Recognition of a ppGpp hydrolase domain by a helical minibinder

The target is a SpoT-like ppGpp hydrolase domain protein from Orientia tsutsugamushi, possibly one domain of a longer chain. Its site is a mostly helical surface, with aliphatic and aromatic side chains flanked by polar and charged ones.

Target sequence: MEMIQILRIQRSQNKTELLLIKLFDRFHNIITIFIKPLQKRQEIIFETQQKFIALAEYLKLPEIGERLSEYCKLVWQQRNITISPSPKNCT

Starting binder, 94 residues: QLRRMLRIYFSILSIGARVVRSRVRDRALRRDFRRLDEALDAAERSDDPEEYFDEIIEVLRELKRRARRSRSVRALLRLMIKIIESMRDIVRRQ

Folding the sequences together gives this model.
Amino acid sequence: MEMIQILRIQRSQNKTELLLIKLFDRFHNIITIFIKPLQKRQEIIFETQQKFIALAEYLKLPEIGERLSEYCKLVWQQRNITISPSPKNCT
Amino acid sequence: QLRRMLRIYFSILSIGARVVRSRVRDRALRRDFRRLDEALDAAERSDDPEEYFDEIIEVLRELKRRARRSRSVRALLRLMIKIIESMRDIVRRQ
């Protein structure tokens, strides 16, 4: 499972900074999610829920996981909303 | 709903700023992260948060310049700058 793979990578390399960088890179992908096609959005949401919330917990940052989960729910509720030129249509 | 998403974005960035600050060993630089925390907090509460994008970017760039001793802190700050720049671009296209 993806969480197990994340833990194995961290143990083998012991690079907390690399994992933090990956977490911030995920933030960037999530912020730009409405620019992406619907299928790609679904993949990003799924991956975030499956491994990046667990990564945040591992890094002792559960608040980040909570905010990511909240955002994923918002995006999922608005998945029929069109692409980035009109983000205020995210209702 | 754009405002609601921006508030989540700024909340995440505020937490991220705390994380980056925890990796900084220079006490004077750590203290200067207060400017970043205050700007992010103000942006989160604001009715017009896009007015804060340029200020936040400039604070981040200054902090990055002063973090010359840590490649990881500089990399994290660079990512935060890219995140804010993307938020600004998205908002300005509307």

Binder helix 1 runs from target Leu74 and Tyr71, past Arg67, to Glu17. Helix 4 lies along target Ile21, Phe24, His28 and Ile31. All structures and outcomes here come from computation, not measurement. Each trial mutates the baseline, the best design so far. Mutated residues belong to the binder, and the partners they touch to the target.

Trial 1, Q1N/M5K, changes the terminal Gln1, which grazes Gln78, and Met5 of helix 1, which rests on Phe34, Tyr71 and Leu74. Predicted binding is improved, and both mutations enter the baseline. Lys5 gives up Phe34 but keeps the other contacts and hydrogen-bonds to Gln78, while Asn1 stays peripheral. Elsewhere, binder Lys82 meets target His28. Lysine's hydrocarbon stem and polar tip plausibly suit this mixed surface.

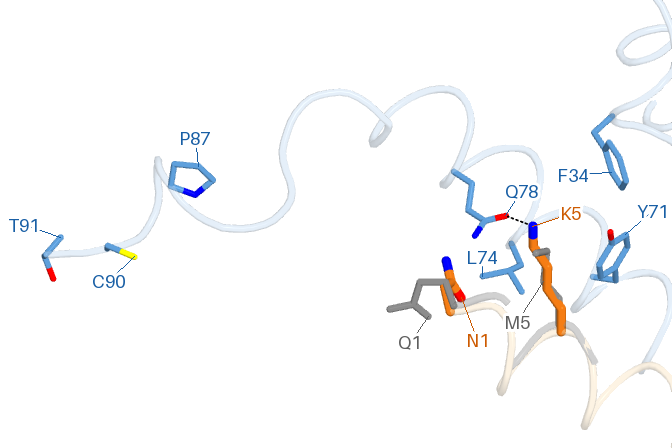
Q1N/M5K near target Phe34, Tyr71, Leu74 and Gln78, with old side chains gray, new ones orange and target residues blue. Here and below, any dashes link polar atoms that lie close in one sampled model; some don't hold up in repeat predictions, and the text doesn't count them.

In trial 2, I8Y/M87H puts rings in place of Ile8, against Arg67, Glu70 and Tyr71, and Met87, against Ile31. The pair is expected to hurt greatly. The binder cannot be placed reliably, so no contacts explain the loss, though the rings may fit poorly.

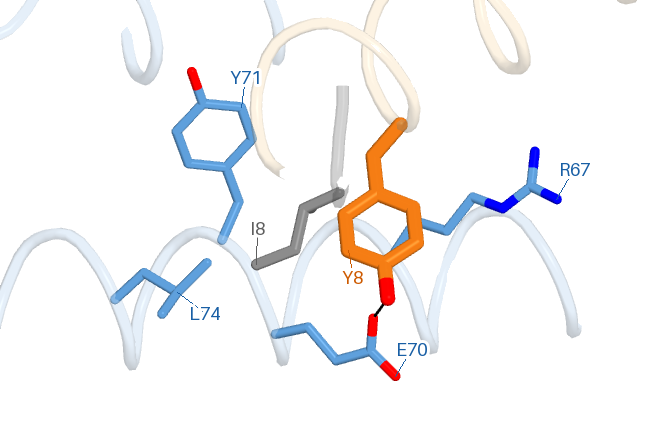
I8Y beside target Arg67, Glu70, Tyr71 and Leu74.

Trial 3 makes R23Q/L76Q. Arg23 forms a salt bridge with Glu17, and Leu76 sits among Leu20, Ile21 and Phe24. Predicted binding is sharply reduced. Gln23 only brushes the target, and Gln76 loses Leu20. Both the missing charge pair and an amide on a nonpolar patch could contribute.

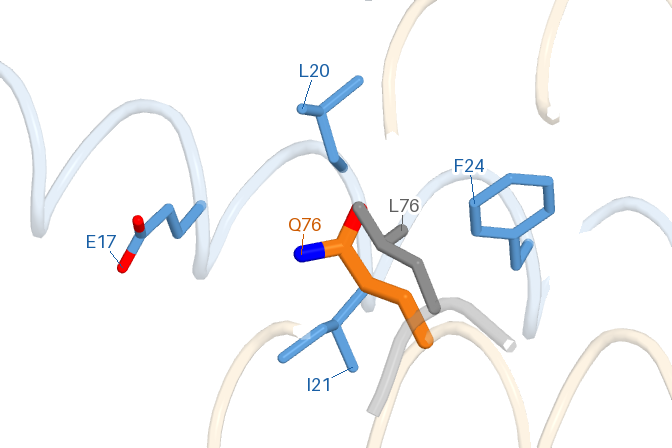
L76Q among target Glu17, Leu20, Ile21 and Phe24.

Trial 4, S11D/S72Y, replaces Ser11 of helix 1 and Ser72 of helix 4, hydrogen-bonded to Arg67 and Glu17 respectively. Predicted binding is essentially unchanged, and the baseline stands. Asp11 makes a salt bridge with Arg67, while Tyr72 spreads over Glu17, Leu20 and Ile21. These gains may be offset by the lost hydrogen bond to Glu17 and by binder Leu76 leaving Leu20.

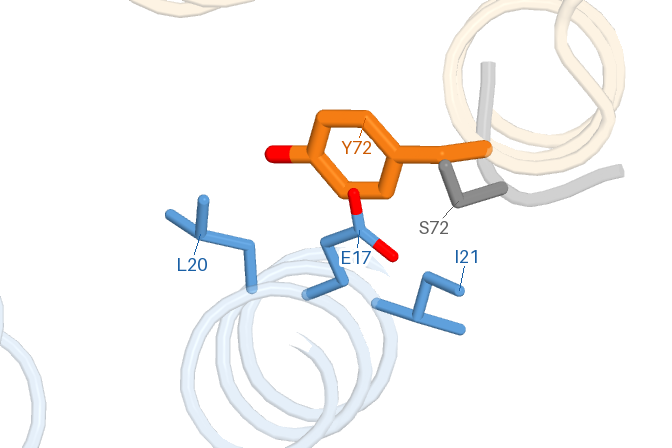
S72Y with target Glu17, Leu20 and Ile21.

Trial 5 applies R4L/K82Y to Arg4, which skims Leu74, and Lys82, which lies against His28. This is predicted to destabilize the complex severely. The new residues pack against those same partners, but among other shifts, binder Tyr9 loses its hydrogen bond and packing with Tyr71, and binder Ala75 leaves Ile21. The cost may lie in these indirect changes or in the removal of positive charge.

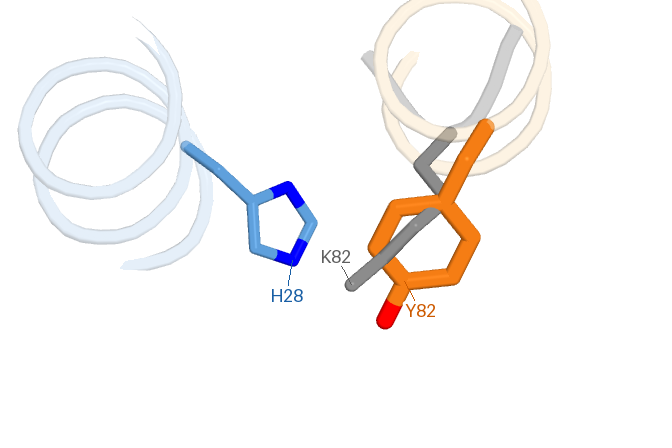
K82Y next to target His28.

In trial 6, K5Q/R23E alters Lys5, on Tyr71, Leu74 and Gln78, and reverses the charge of Arg23, paired with Glu17. A large reduction in predicted binding follows. Gln5 reproduces the lysine's contacts, whereas Glu23 brings its carboxylate close to that of Glu17. Repulsion is the likeliest cause, although binder Met87 also loses Ile31.

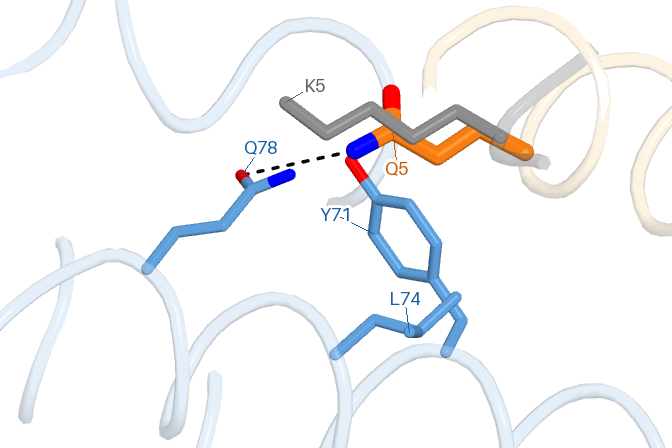
K5Q with target Tyr71, Leu74 and Gln78.

Trial 7, V19T/L79M, changes Val19, touching Leu20 and Leu61, and Leu79, touching Ile21 and Phe24. Predicted binding stays about level, and neither mutation is kept. Thr19, shaped much like valine, retains its partners, and Met79 trades Ile21 for Asp25. Both positions seem to tolerate replacements of similar size.

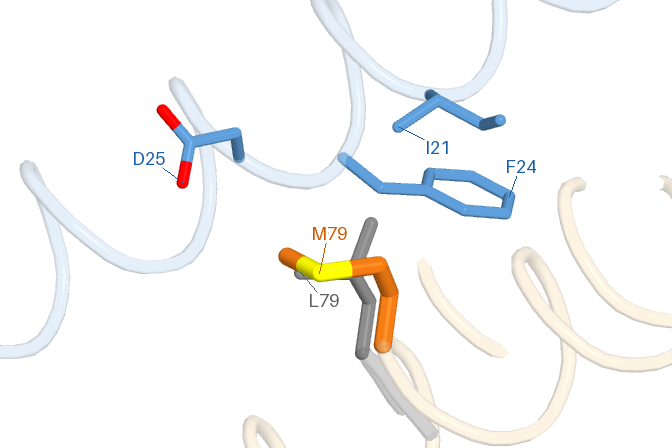
L79M beside target Ile21, Phe24 and Asp25.

Trial 8 introduces L76W/I83H on helix 4, where Leu76 meets Leu20, Ile21 and Phe24, and Ile83 meets Phe27, His28 and Ile31. The mutations are predicted to destabilize the complex greatly, and no dependable arrangement emerges. Tryptophan may be too bulky, or histidine too polar or wrongly shaped, for this largely hydrophobic stretch.

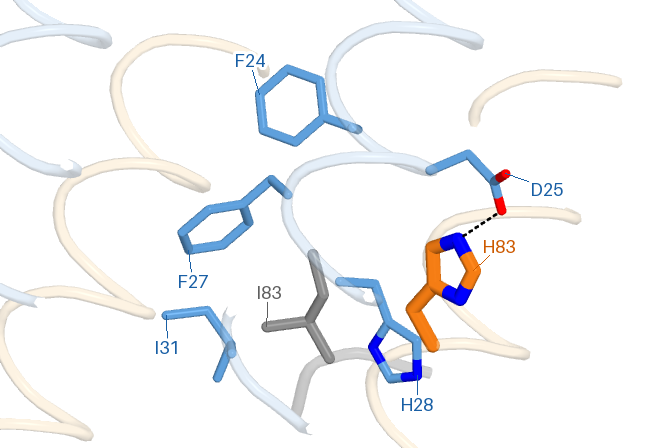
I83H among target Phe24, Phe27, His28 and Ile31.

Trial 9, L13R/S86V, replaces binder Leu13, which contacts Phe27, and Ser86, which hydrogen-bonds to His28. Predicted binding is much reduced, leaving the binder's position uncertain. Arginine would bring charge to a nonpolar contact, and valine lacks serine's hydroxyl, so either could be responsible.

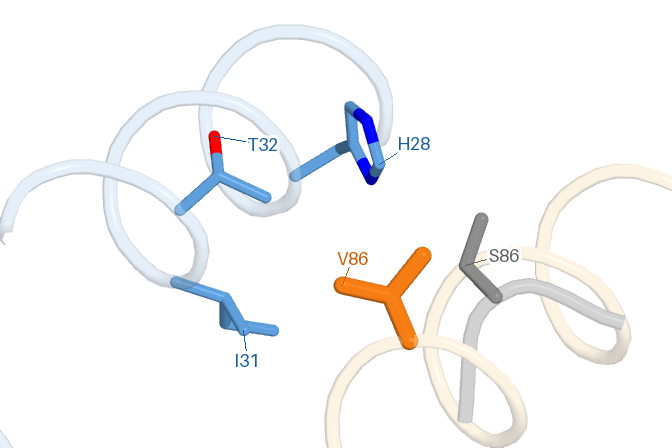
S86V near target His28, Ile31 and Thr32.

In trial 10, L79Y/I83Y substitutes tyrosines for Leu79, over Ile21 and Phe24, and Ile83, over Phe27, His28 and Ile31. The change is expected to hurt badly. No trustworthy model of the new contacts results, but large rings on successive turns could hold helix 4 away from the target.

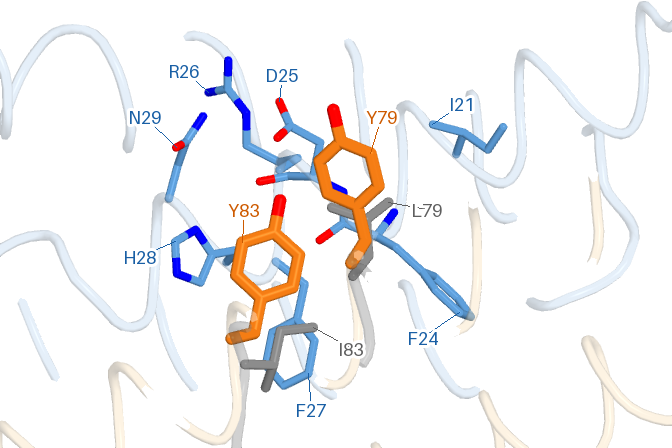
L79Y/I83Y laid onto the baseline's pose, near target Ile21, Phe24, Phe27 and His28.

Trial 11, I15G/L79I, removes the side chain of Ile15, which covers Glu63 and Ile64, and moves the branch of Leu79, on Ile21 and Phe24. Predicted binding is reduced. Ile79 keeps its partners, while Gly15 scarcely reaches Ile64 and binder Met87 loses Ile31. Glycine is the more probable cause, since it both removes packing and tends to weaken helices.

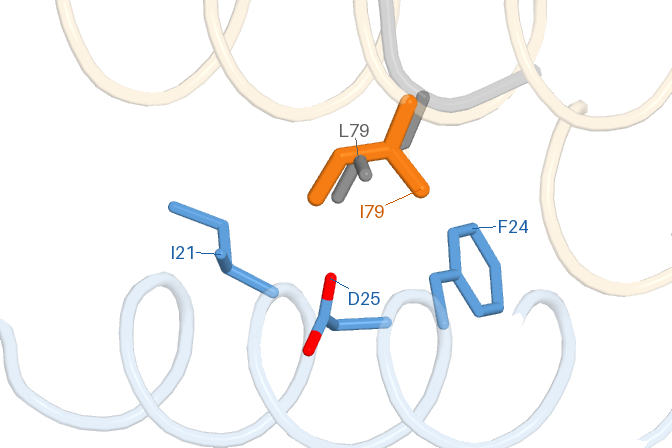
L79I with target Ile21, Phe24 and Asp25.

Trial 12 makes K5G/R23V, shortening Lys5, which reaches across Tyr71 and Leu74 to Gln78, and Arg23, the partner of Glu17. This is predicted to destabilize the complex markedly. Gly5 retains only a trace of contact with Tyr71, and Val23 touches Glu17 without a polar bond. Binder Ser86 and Ile90 also lose their respective hydrogen bond and packing, suggesting a wider loosening.

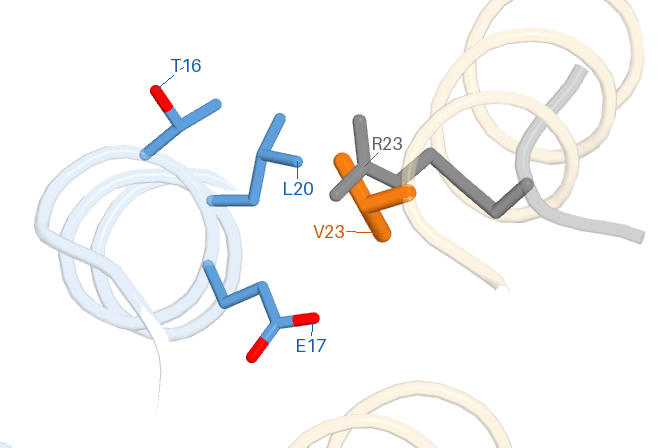
R23V beside target Thr16, Glu17 and Leu20.

In trial 13, R23H/S72N changes the salt-bridging Arg23 and the hydrogen-bonding Ser72, both directed at Glu17. The pair is expected to help and is carried forward. His23 hydrogen-bonds to Glu17 and rests against Thr16, while Asn72 hydrogen-bonds to both Asn14 and Glu17 and touches Ile21. A broader polar network can apparently replace the salt bridge, although neither mutation is tested alone.

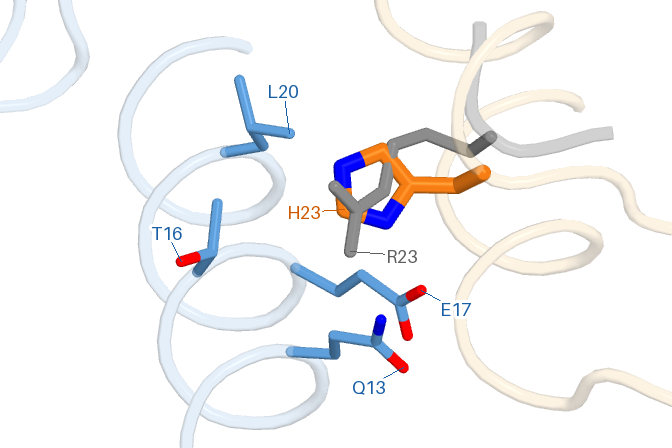
R23H with target Gln13, Thr16, Glu17 and Leu20.

Trial 14 is Y9D/I83F. Tyr9 contacts Phe27 and Ile31 and hydrogen-bonds to Tyr71, while Ile83 contacts Phe27, His28 and Ile31. Predicted binding is steeply reduced. Asp9 still bonds to Tyr71 but leaves the nonpolar partners, Phe83 loses His28, and other helix 1 contacts lapse. A carboxylate near hydrophobic surface, an oversized ring at position 83, or both may account for this.

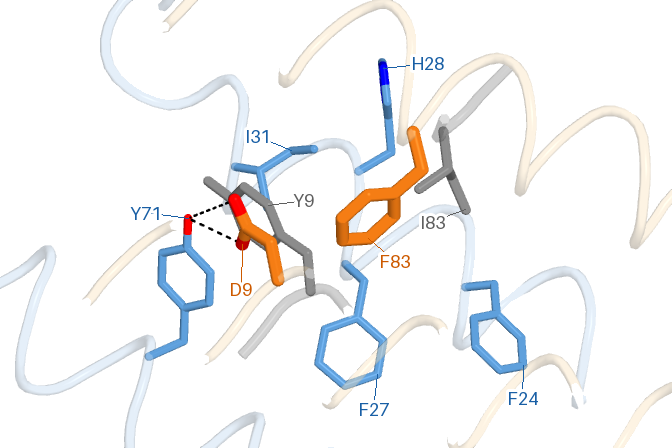
Y9D/I83F among target Phe24, Phe27, His28, Ile31 and Tyr71.

Trial 15, Y9T/I90M, again replaces Tyr9, with its contacts to Phe27, Ile31 and Tyr71, now together with Ile90, on Ile31. The mutations are predicted to stabilize the complex and join the baseline. Thr9 touches only Phe27, and Met90 keeps Ile31. Among other shifts, binder Ile12 and Leu13 gain target Phe24 as binder Val20 leaves it. Helix 1 may settle better around a small neutral residue, and the hydrogen bond to Tyr71 appears dispensable.

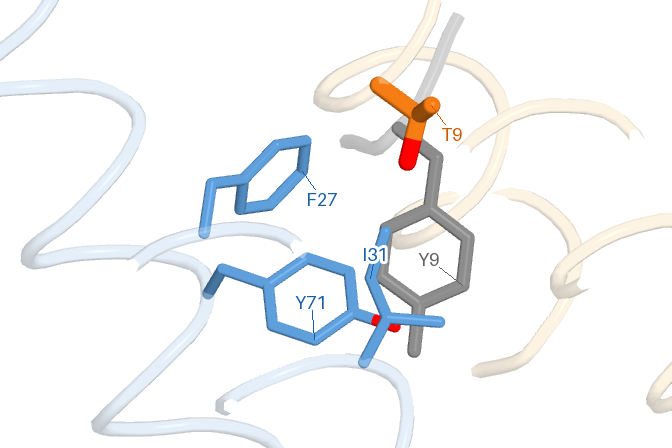
Y9T near target Phe27, Ile31 and Tyr71.

In trial 16, A75R/L79I changes Ala75, on Ile21, and Leu79, now on Ile21, Phe24 and Asp25. Predicted binding is practically unchanged, so the baseline is retained. Both new residues keep the same partners, perhaps because arginine can pack with its stem while its charge stays in solvent, and isoleucine resembles leucine.

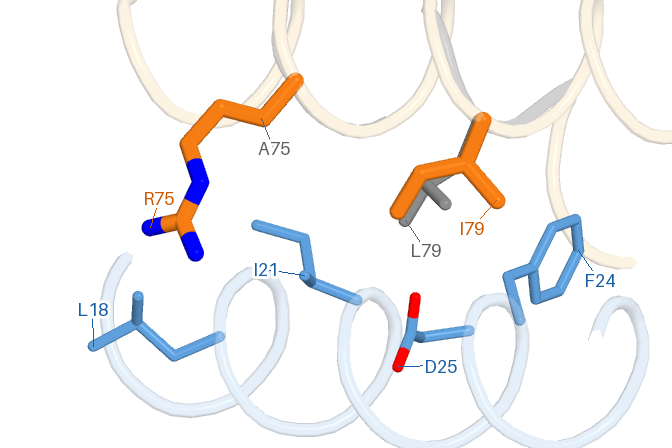
A75R/L79I beside target Leu18, Ile21, Phe24 and Asp25.

The best design overall is that of trial 15, carrying Q1N/M5K/Y9T/R23H/S72N/I90M. Its modelled interface is confident, and its predicted binding is greatly improved over the start.

Final sequence: NLRRKLRITFSILSIGARVVRSHVRDRALRRDFRRLDEALDAAERSDDPEEYFDEIIEVLRELKRRARRSRNVRALLRLMIKIIESMRDMVRRQ

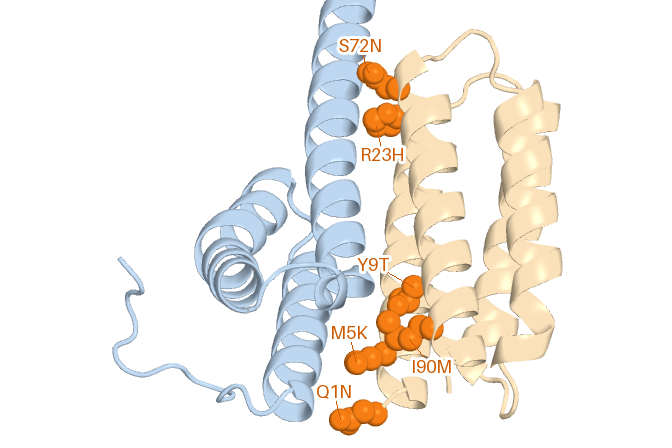
The final complex, with the target pale blue, the binder pale orange and side chains that differ from the start as orange spheres.

The predictions favor an aliphatic center, with binder Ile12, Leu13, Leu76, Leu79, Ile83 and Met87 covering the target strip of Leu20, Ile21, Phe24, Phe27 and Ile31, and binder Ile8 and Ile15 packing alongside. Threonine at position 9 with methionine at 90 is preferred to the starting pair. Around this center they favor polar partners: Lys5 for target Gln78, Ser86 for His28, serine or aspartate at 11 for Arg67, and His23 with Asn72 for Glu17 and Asn14.

Because mutations come in pairs, individual liabilities remain inferences. The predictions disfavor designs with rings at binder positions 8, 76, 79, 83 or 87, charge at 9 or 13, glycine at 5 or 15, the combination R4L/K82Y, or a residue at 23 that makes no polar bond to target Glu17.